The starting design is a 78-residue helical minibinder, modelled with its first and third helices against a bacterial Ig domain-containing protein from Geobacillus.

Target sequence: MLRALIYCLAPPPPTVNLVSNKSNVVRGKTVPNGTVSIKINAKVYMGRSDAKGLFNIKITTLAAGTRLYVTVTDKYGYTSKERVVIVVDRIPPAPPTVDSITSKSKVITGKAEANATVIAYVGSQKIGSAKADKYGKYTIKITPKKSGTSIKVVAVDGSGNQSVGKIVKVRP

Starting binder: DEEIREYIKYKIEYIYSIAKEFFEKHGAPKDAMKKFDKTYEKLIKFLDKDSGGNEERLEELLDEFEEAMEAALRSALQ

A model of the two together, with the target as the first chain:
Amino acid sequence: MLRALIYCLAPPPPTVNLVSNKSNVVRGKTVPNGTVSIKINAKVYMGRSDAKGLFNIKITTLAAGTRLYVTVTDKYGYTSKERVVIVVDRIPPAPPTVDSITSKSKVITGKAEANATVIAYVGSQKIGSAKADKYGKYTIKITPKKSGTSIKVVAVDGSGNQSVGKIVKVRP
Amino acid sequence: DEEIREYIKYKIEYIYSIAKEFFEKHGAPKDAMKKFDKTYEKLIKFLDKDSGGNEERLEELLDEFEEAMEAALRSALQ
Repeated sequence: MLRALIYCLAPPPPTVNLVSNKSNVVRGKTVPNGTVSIKINAKVYMGRSDAKGLFNIKITTLAAGTRLYVTVTDKYGYTSKERVVIVVDRIPPAPPTVDSITSKSKVITGKAEANATVIAYVGSQKIGSAKADKYGKYTIKITPKKSGTSIKVVAVDGSGNQSVGKIVKVRP
Repeated sequence: DEEIREYIKYKIEYIYSIAKEFFEKHGAPKDAMKKFDKTYEKLIKFLDKDSGGNEERLEELLDEFEEAMEAALRSALQ
């Protein structure tokens, strides 16, 4: 009978928004007025969902790769299965270093986080990119730019986080 | 009560997802599936628009959803 299922069927695992190593809260949606439990290692964090089923549970910041096990117990005492959430890395890589560039240069070289994608811009226009090797060395092929041109170089890690740009001027 | 209607909506969405997966896996007839989907859509649309509305209409829509679900179940098990 449908009415019995509405009240006696355990709720599904909560929906949990992305959690990163910059997060200090866990947000999501679940059954209204439920008790939400977040198990992280040996610790348990508790909170409640509101009348719309929204929850916001304060946590300490966590290392990337940390596993969260999220459940809800509805107001009738039925407990969901676990939602597994893995903390993603949102810490951007360090800005790359950029070797001196002249108006004759056909490449941009330097150091960046190992295996990062290094991208060069003039204004908003991408002028080249390359992957840094396992030692952090990169070589971006470009067309020569006029002396005085400002070039911005960024690194993007495997998680898609972009560094602060390193700005260099093309020398004569 | 807004909380009760949100609770019912949440549970109906969940019940629908479970039943839909089961019917697709067991090959419920396409017309039975369409009827089931239509009753679900009507029920959810009502719950979205009328958070404190006509209780008699809600019971009617719940009955229609349940009836369509049972019909699809019988068709999938034949």

Binder helix 1 lays Tyr7, Tyr10, Lys11, Ile12, Tyr14 and Ile15 along the target's short N-terminal helix and nearby proline-rich loops. From helix 3, Glu59, Asp63 and Glu66 form salt bridges with target Arg3, while Leu62 and Phe65 rest against target Leu2.

All structures and binding effects here are computed, not measured. Each design is built on and compared with the baseline, the best design so far. Residues are the binder's unless labelled as the target's.

## Design 1

Asp63→Ser with Glu66→Leu makes predicted affinity fall sharply. Both acids pair with target Arg3 in the baseline, and Glu66 also hydrogen-bonds to the backbone of target Leu2. The variant has no reliable pose. Losing these carboxylates is a plausible cause, but their effects cannot be separated here.

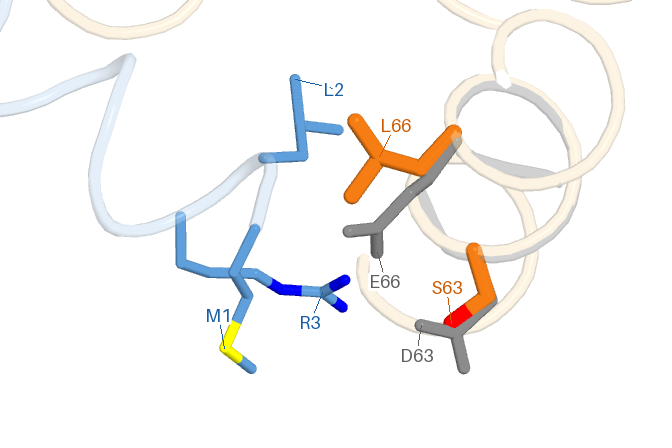
Glu66→Leu and Asp63→Ser near target Met1, Leu2 and Arg3, overlaid on the baseline pose, with old side chains gray, new ones orange and target residues blue. Each close-up shows one of several predicted models, with close polar atoms joined by dashes; the text follows the consensus of the predictions, so the two can differ.

## Design 2

With Glu3→Gln and Glu66→Tyr, predicted affinity falls steeply, and the binder cannot be placed with confidence. Neutral glutamine cannot reproduce Glu3's salt bridge to target Lys75, and tyrosine puts a bulky, uncharged ring where Glu66 meets target Leu2 and Arg3.

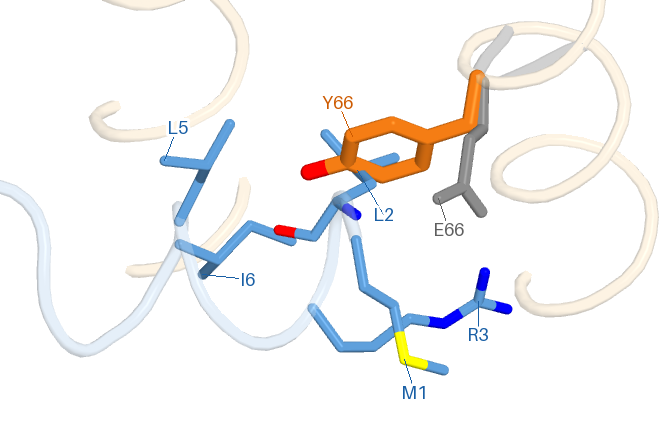
Glu66→Tyr near target Leu2, Arg3 and Leu5, overlaid on the baseline pose.

## Design 3

Glu66→Ser alone brings a large fall in predicted affinity. Again no dependable pose emerges, so changing this position is enough to unsettle the model. Serine is polar, but probably too short and too weak an acceptor to replace a carboxylate at the target Leu2 backbone.

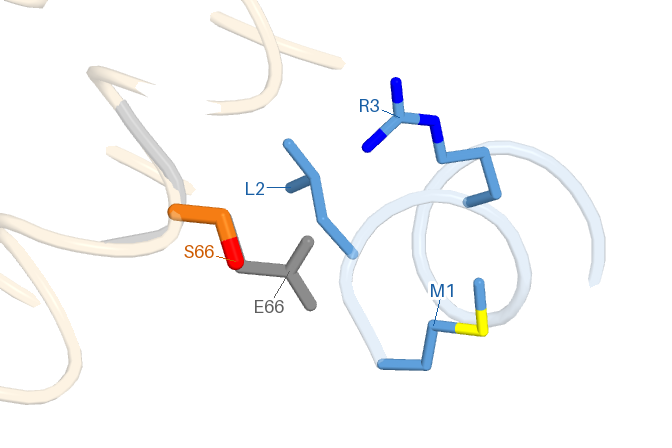
Glu66→Ser beside target Met1, Leu2 and Arg3, overlaid on the baseline pose.

## Design 4

Ala19→Phe is next, and predicted affinity rises. Alanine makes no lasting contact, whereas the phenyl ring reaches target Leu5, likely extending the hydrophobic interface along helix 1. Met69 also gains contact with target Leu2, and Glu70 with target Met1. This becomes the baseline.

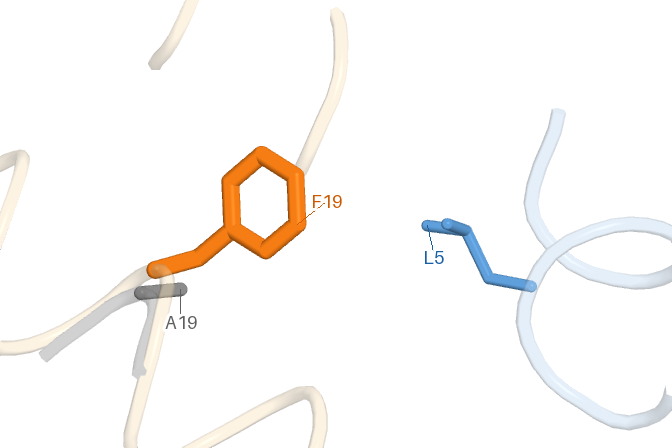
Ala19→Phe beside target Leu5.

## Design 5

Combining Glu2→Tyr, Glu6→Trp and Phe65→Tyr, this design falls in predicted affinity. Position 2 still only grazes target Lys52, and position 6 trades target Pro32 for Lys52. Tyr65 keeps its contact with target Leu2, though its hydroxyl may suit that nonpolar setting poorly. The contacts identify no single cause.

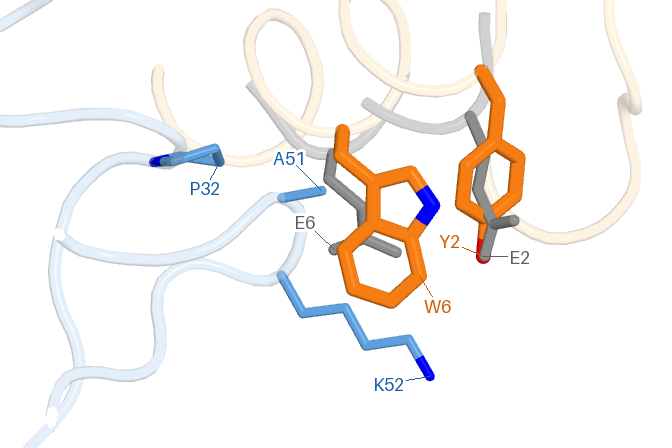
Glu6→Trp and Glu2→Tyr near target Pro32, Ala51 and Lys52.

## Design 6

After Ile4→Glu and Ala32→Leu, predicted affinity rises. Ile4 has no steady partner, but Glu4 hydrogen-bonds to target Tyr7 and forms a salt bridge with target Lys75. Position 32, in helix 2, stays off the interface, although leucine might help the binder's own packing. Neither is tested alone, and both enter the baseline.

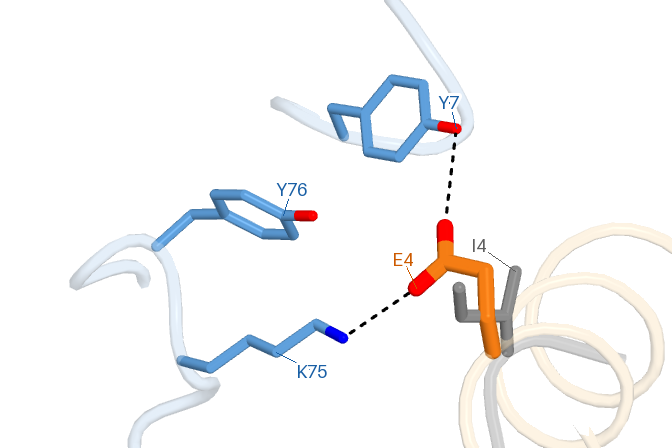
Ile4→Glu near target Tyr7, Lys75 and Tyr76.

## Design 7

Lys11→Glu, Asp63→Ala and Glu66→Ala together cause a steep fall in predicted affinity. The model finds no trustworthy pose. In the baseline, Lys11 hydrogen-bonds to the backbone of target Ile6 and Leu9 and pairs with target Asp74, which glutamate would tend to repel. Losing the acids facing target Arg3 could also suffice.

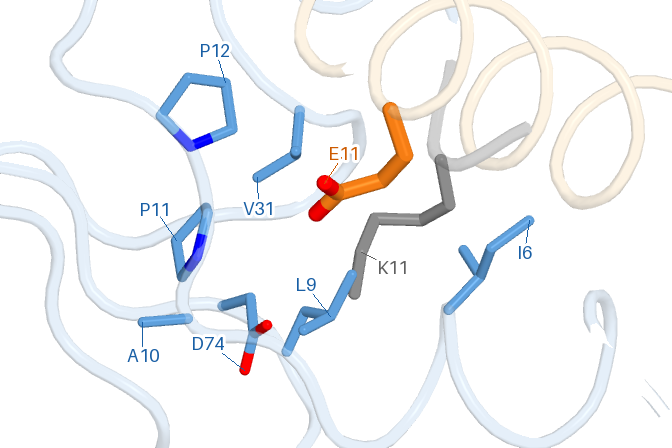
Lys11→Glu among target Ile6, Leu9, Pro11 and Asp74.

## Design 8

For Lys11→Trp with Glu59→Phe, predicted affinity falls far below the baseline. Tryptophan exchanges lysine's polar bonds for contact with target Ile6, Leu9, Pro11 and Pro12. Phe59 lies against target Arg3 but cannot keep the salt bridge. Binder Tyr7 also loses contact with target Tyr7 and Lys75. The lost charge pairing or the added bulk may be responsible.

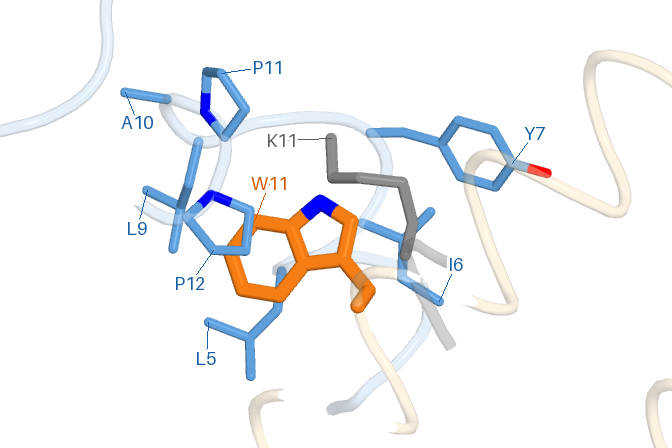
Lys11→Trp among target Ile6, Leu9, Pro11 and Pro12.

## Design 9

Tyr7→Arg, Tyr14→Met and Glu70→Ala make predicted affinity fall heavily. Arg7 still meets target Tyr7 and Tyr76, but loses the tyrosine's hold on target Ile6 and Val31. Met14 leaves target Leu9 and Pro12, lying instead against target Pro11, Val31 and Asp74, and Ala70 lets go of target Met1. The changed partners suggest that helix 1 shifts without these rings.

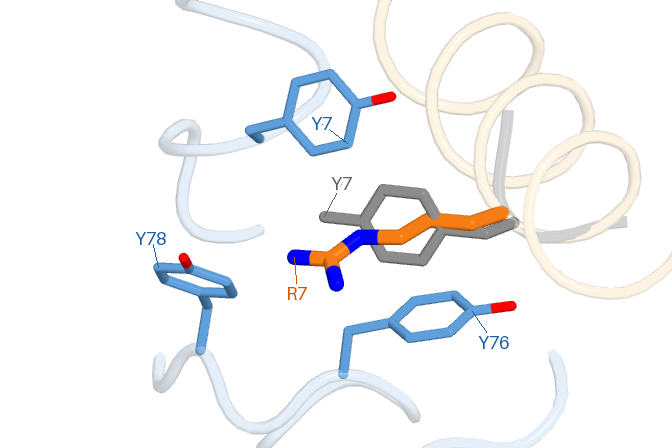
Tyr7→Arg near target Tyr7, Tyr76 and Tyr78, with the old binder overlaid on the new pose.

## Design 10

With Lys11→Met, Leu58→Arg and Phe65→Leu, predicted affinity rises. Met11 gives up lysine's hydrogen bonds and salt bridge but nestles against target Ile6, Leu9 and Pro11. A slim, uncharged chain may suit this largely nonpolar patch. Leu65 keeps contact with target Leu2, and position 58 remains off the interface. Target Lys75 now pairs with Glu3 instead of Glu4. All three mutations carry forward and share the credit.

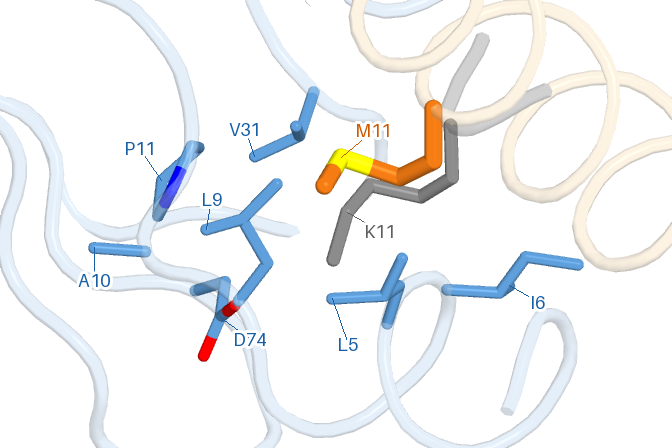
Lys11→Met among target Ile6, Leu9, Pro11 and Asp74.

## Design 11

On its own, Ile8→Glu makes predicted affinity fall. Isoleucine only brushes target Tyr7, whereas glutamate hydrogen-bonds to it and touches target Ile6. However, binder Tyr7 loses its hydrogen bond to the target Ile6 backbone, gaining one to target Asp74, and Ile12 loses target Leu2. The new contacts apparently fail to repay the disturbance to their neighbours.

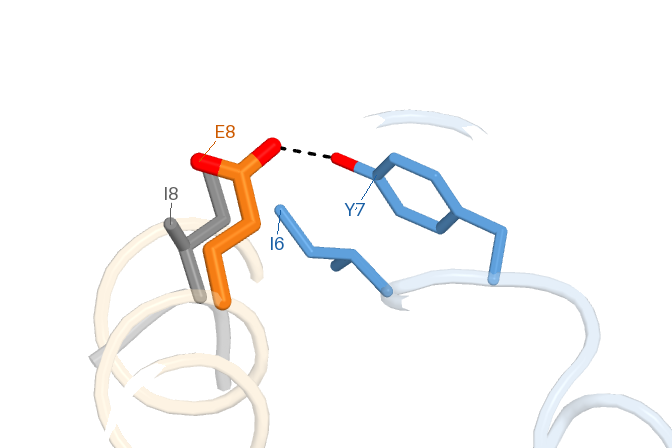
Ile8→Glu beside target Ile6 and Tyr7.

## Design 12

Glu4→Gln, Tyr10→Phe and Tyr14→Gln produce a large fall in predicted affinity. Gln4 hydrogen-bonds to target Tyr7 and Lys75, and Phe10 keeps the tyrosine's partners while adding target Pro32. Gln14 retains target Pro12 but loses target Leu9, and Glu3's salt bridge disappears. Weaker nonpolar cover at position 14 is one possible explanation.

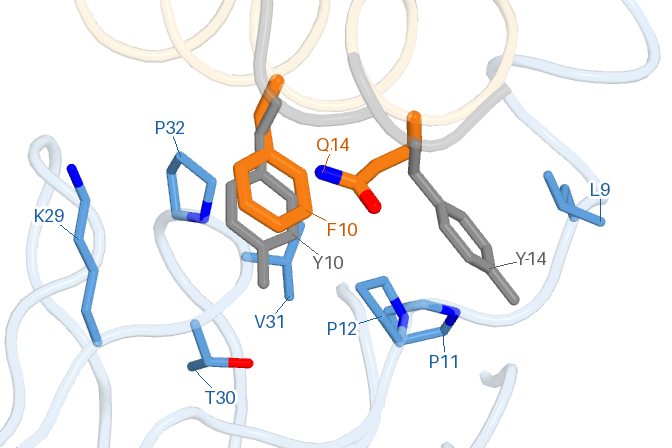
Tyr10→Phe and Tyr14→Gln near target Leu9, Pro12, Val31 and Pro32.

## Design 13

Pairing Glu6→Leu with Tyr14→His, this design sees predicted affinity fall. Leu6 settles against target Lys52, which glutamate only skims. His14 keeps target Leu9 and Pro12, adds target Pro11 and hydrogen-bonds to the target Ala10 backbone. Tyr10 loses target Pro12, but the contacts offer no clear explanation.

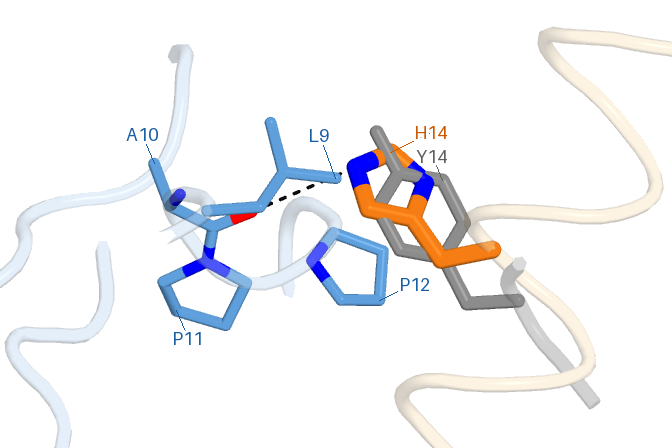
Tyr14→His beside target Leu9, Ala10, Pro11 and Pro12.

## Design 14

When Ile8→Val accompanies Tyr14→His, predicted affinity falls. Val8 touches target Ile6, and His14 keeps the tyrosine's partners, target Leu9 and Pro12, this time without the backbone hydrogen bond. Both new side chains are smaller and may bury less surface, though the contacts leave the cause open.

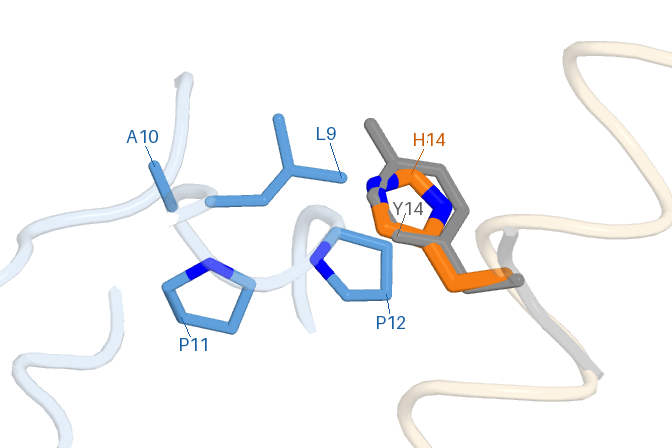
Tyr14→His near target Leu9, Ala10, Pro11 and Pro12.

## Design 15

Tyr10→Val, Tyr14→His and Glu66→Asp leave predicted affinity about unchanged. Val10 keeps target Pro12 and Val31 but loses target Thr30, and His14 again bonds to the target Ala10 backbone. Asp66 loses the target Arg3 salt bridge and Met1 hydrogen bond, yet still bonds to the target Leu2 backbone, suggesting that this is the carboxylate's more important job. New salt bridges from Glu4 to target Lys75 and Glu6 to target Lys29 may offset the losses. The baseline stays.

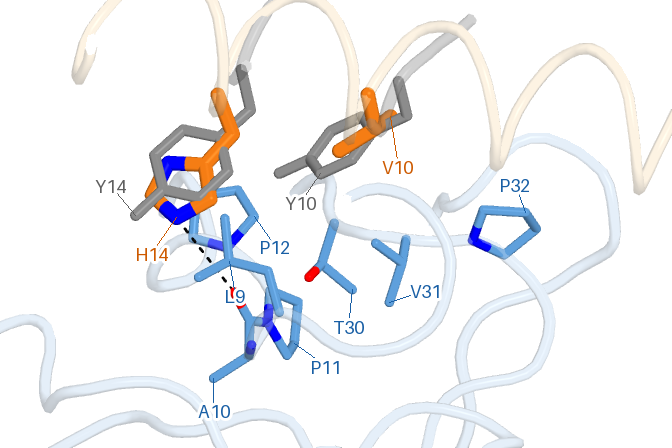
Tyr14→His and Tyr10→Val near target Ala10, Pro12, Thr30 and Val31.

## What the predictions favor

Design 10 is the best overall, with a confidently modelled interface and predicted affinity far above the start. It carries Ile4→Glu, Lys11→Met, Ala19→Phe, Ala32→Leu, Leu58→Arg and Phe65→Leu.

Final binder: DEEEREYIKYMIEYIYSIFKEFFEKHGAPKDLMKKFDKTYEKLIKFLDKDSGGNEERREELLDELEEAMEAALRSALQ

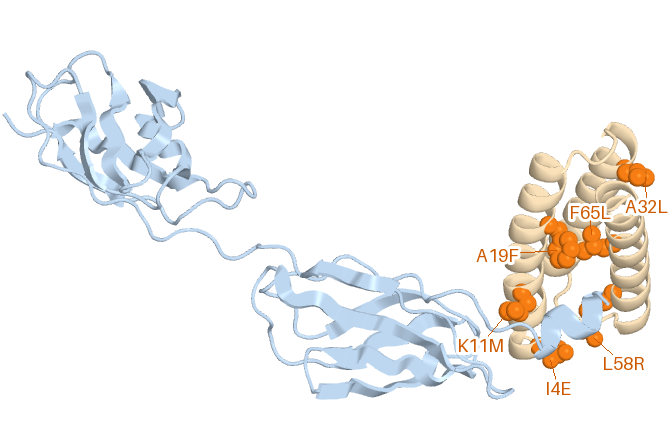
The final complex, with the target pale blue, the binder pale orange and side chains that differ from the start as orange spheres.

The predictions favor a carboxylate at position 66, facing the backbone at the start of the target's helix, with Glu59 and Asp63 meeting target Arg3. Every design without an acid at 66 loses a reliable pose.

They also favor nonpolar cover for target Leu2, Leu5, Ile6 and Leu9, supplied by Met11, Ile12, Ile15, Phe19, Leu65 and Met69. Among the mutations, only Phe19 is shown to help by itself. Tyr7, Tyr10 and Tyr14 carry the interface onto the target's loops, although valine at 10 and histidine at 14 are tolerated in one combination. At the edge, an acid at position 3 or 4 complements target Lys75.

The changes to avoid most clearly are removing the acid at 66 and placing glutamate at 8. Arginine at 7, glutamate or tryptophan at 11, glutamine or methionine at 14 and phenylalanine at 59 also look unfavorable, though each appears only alongside other mutations.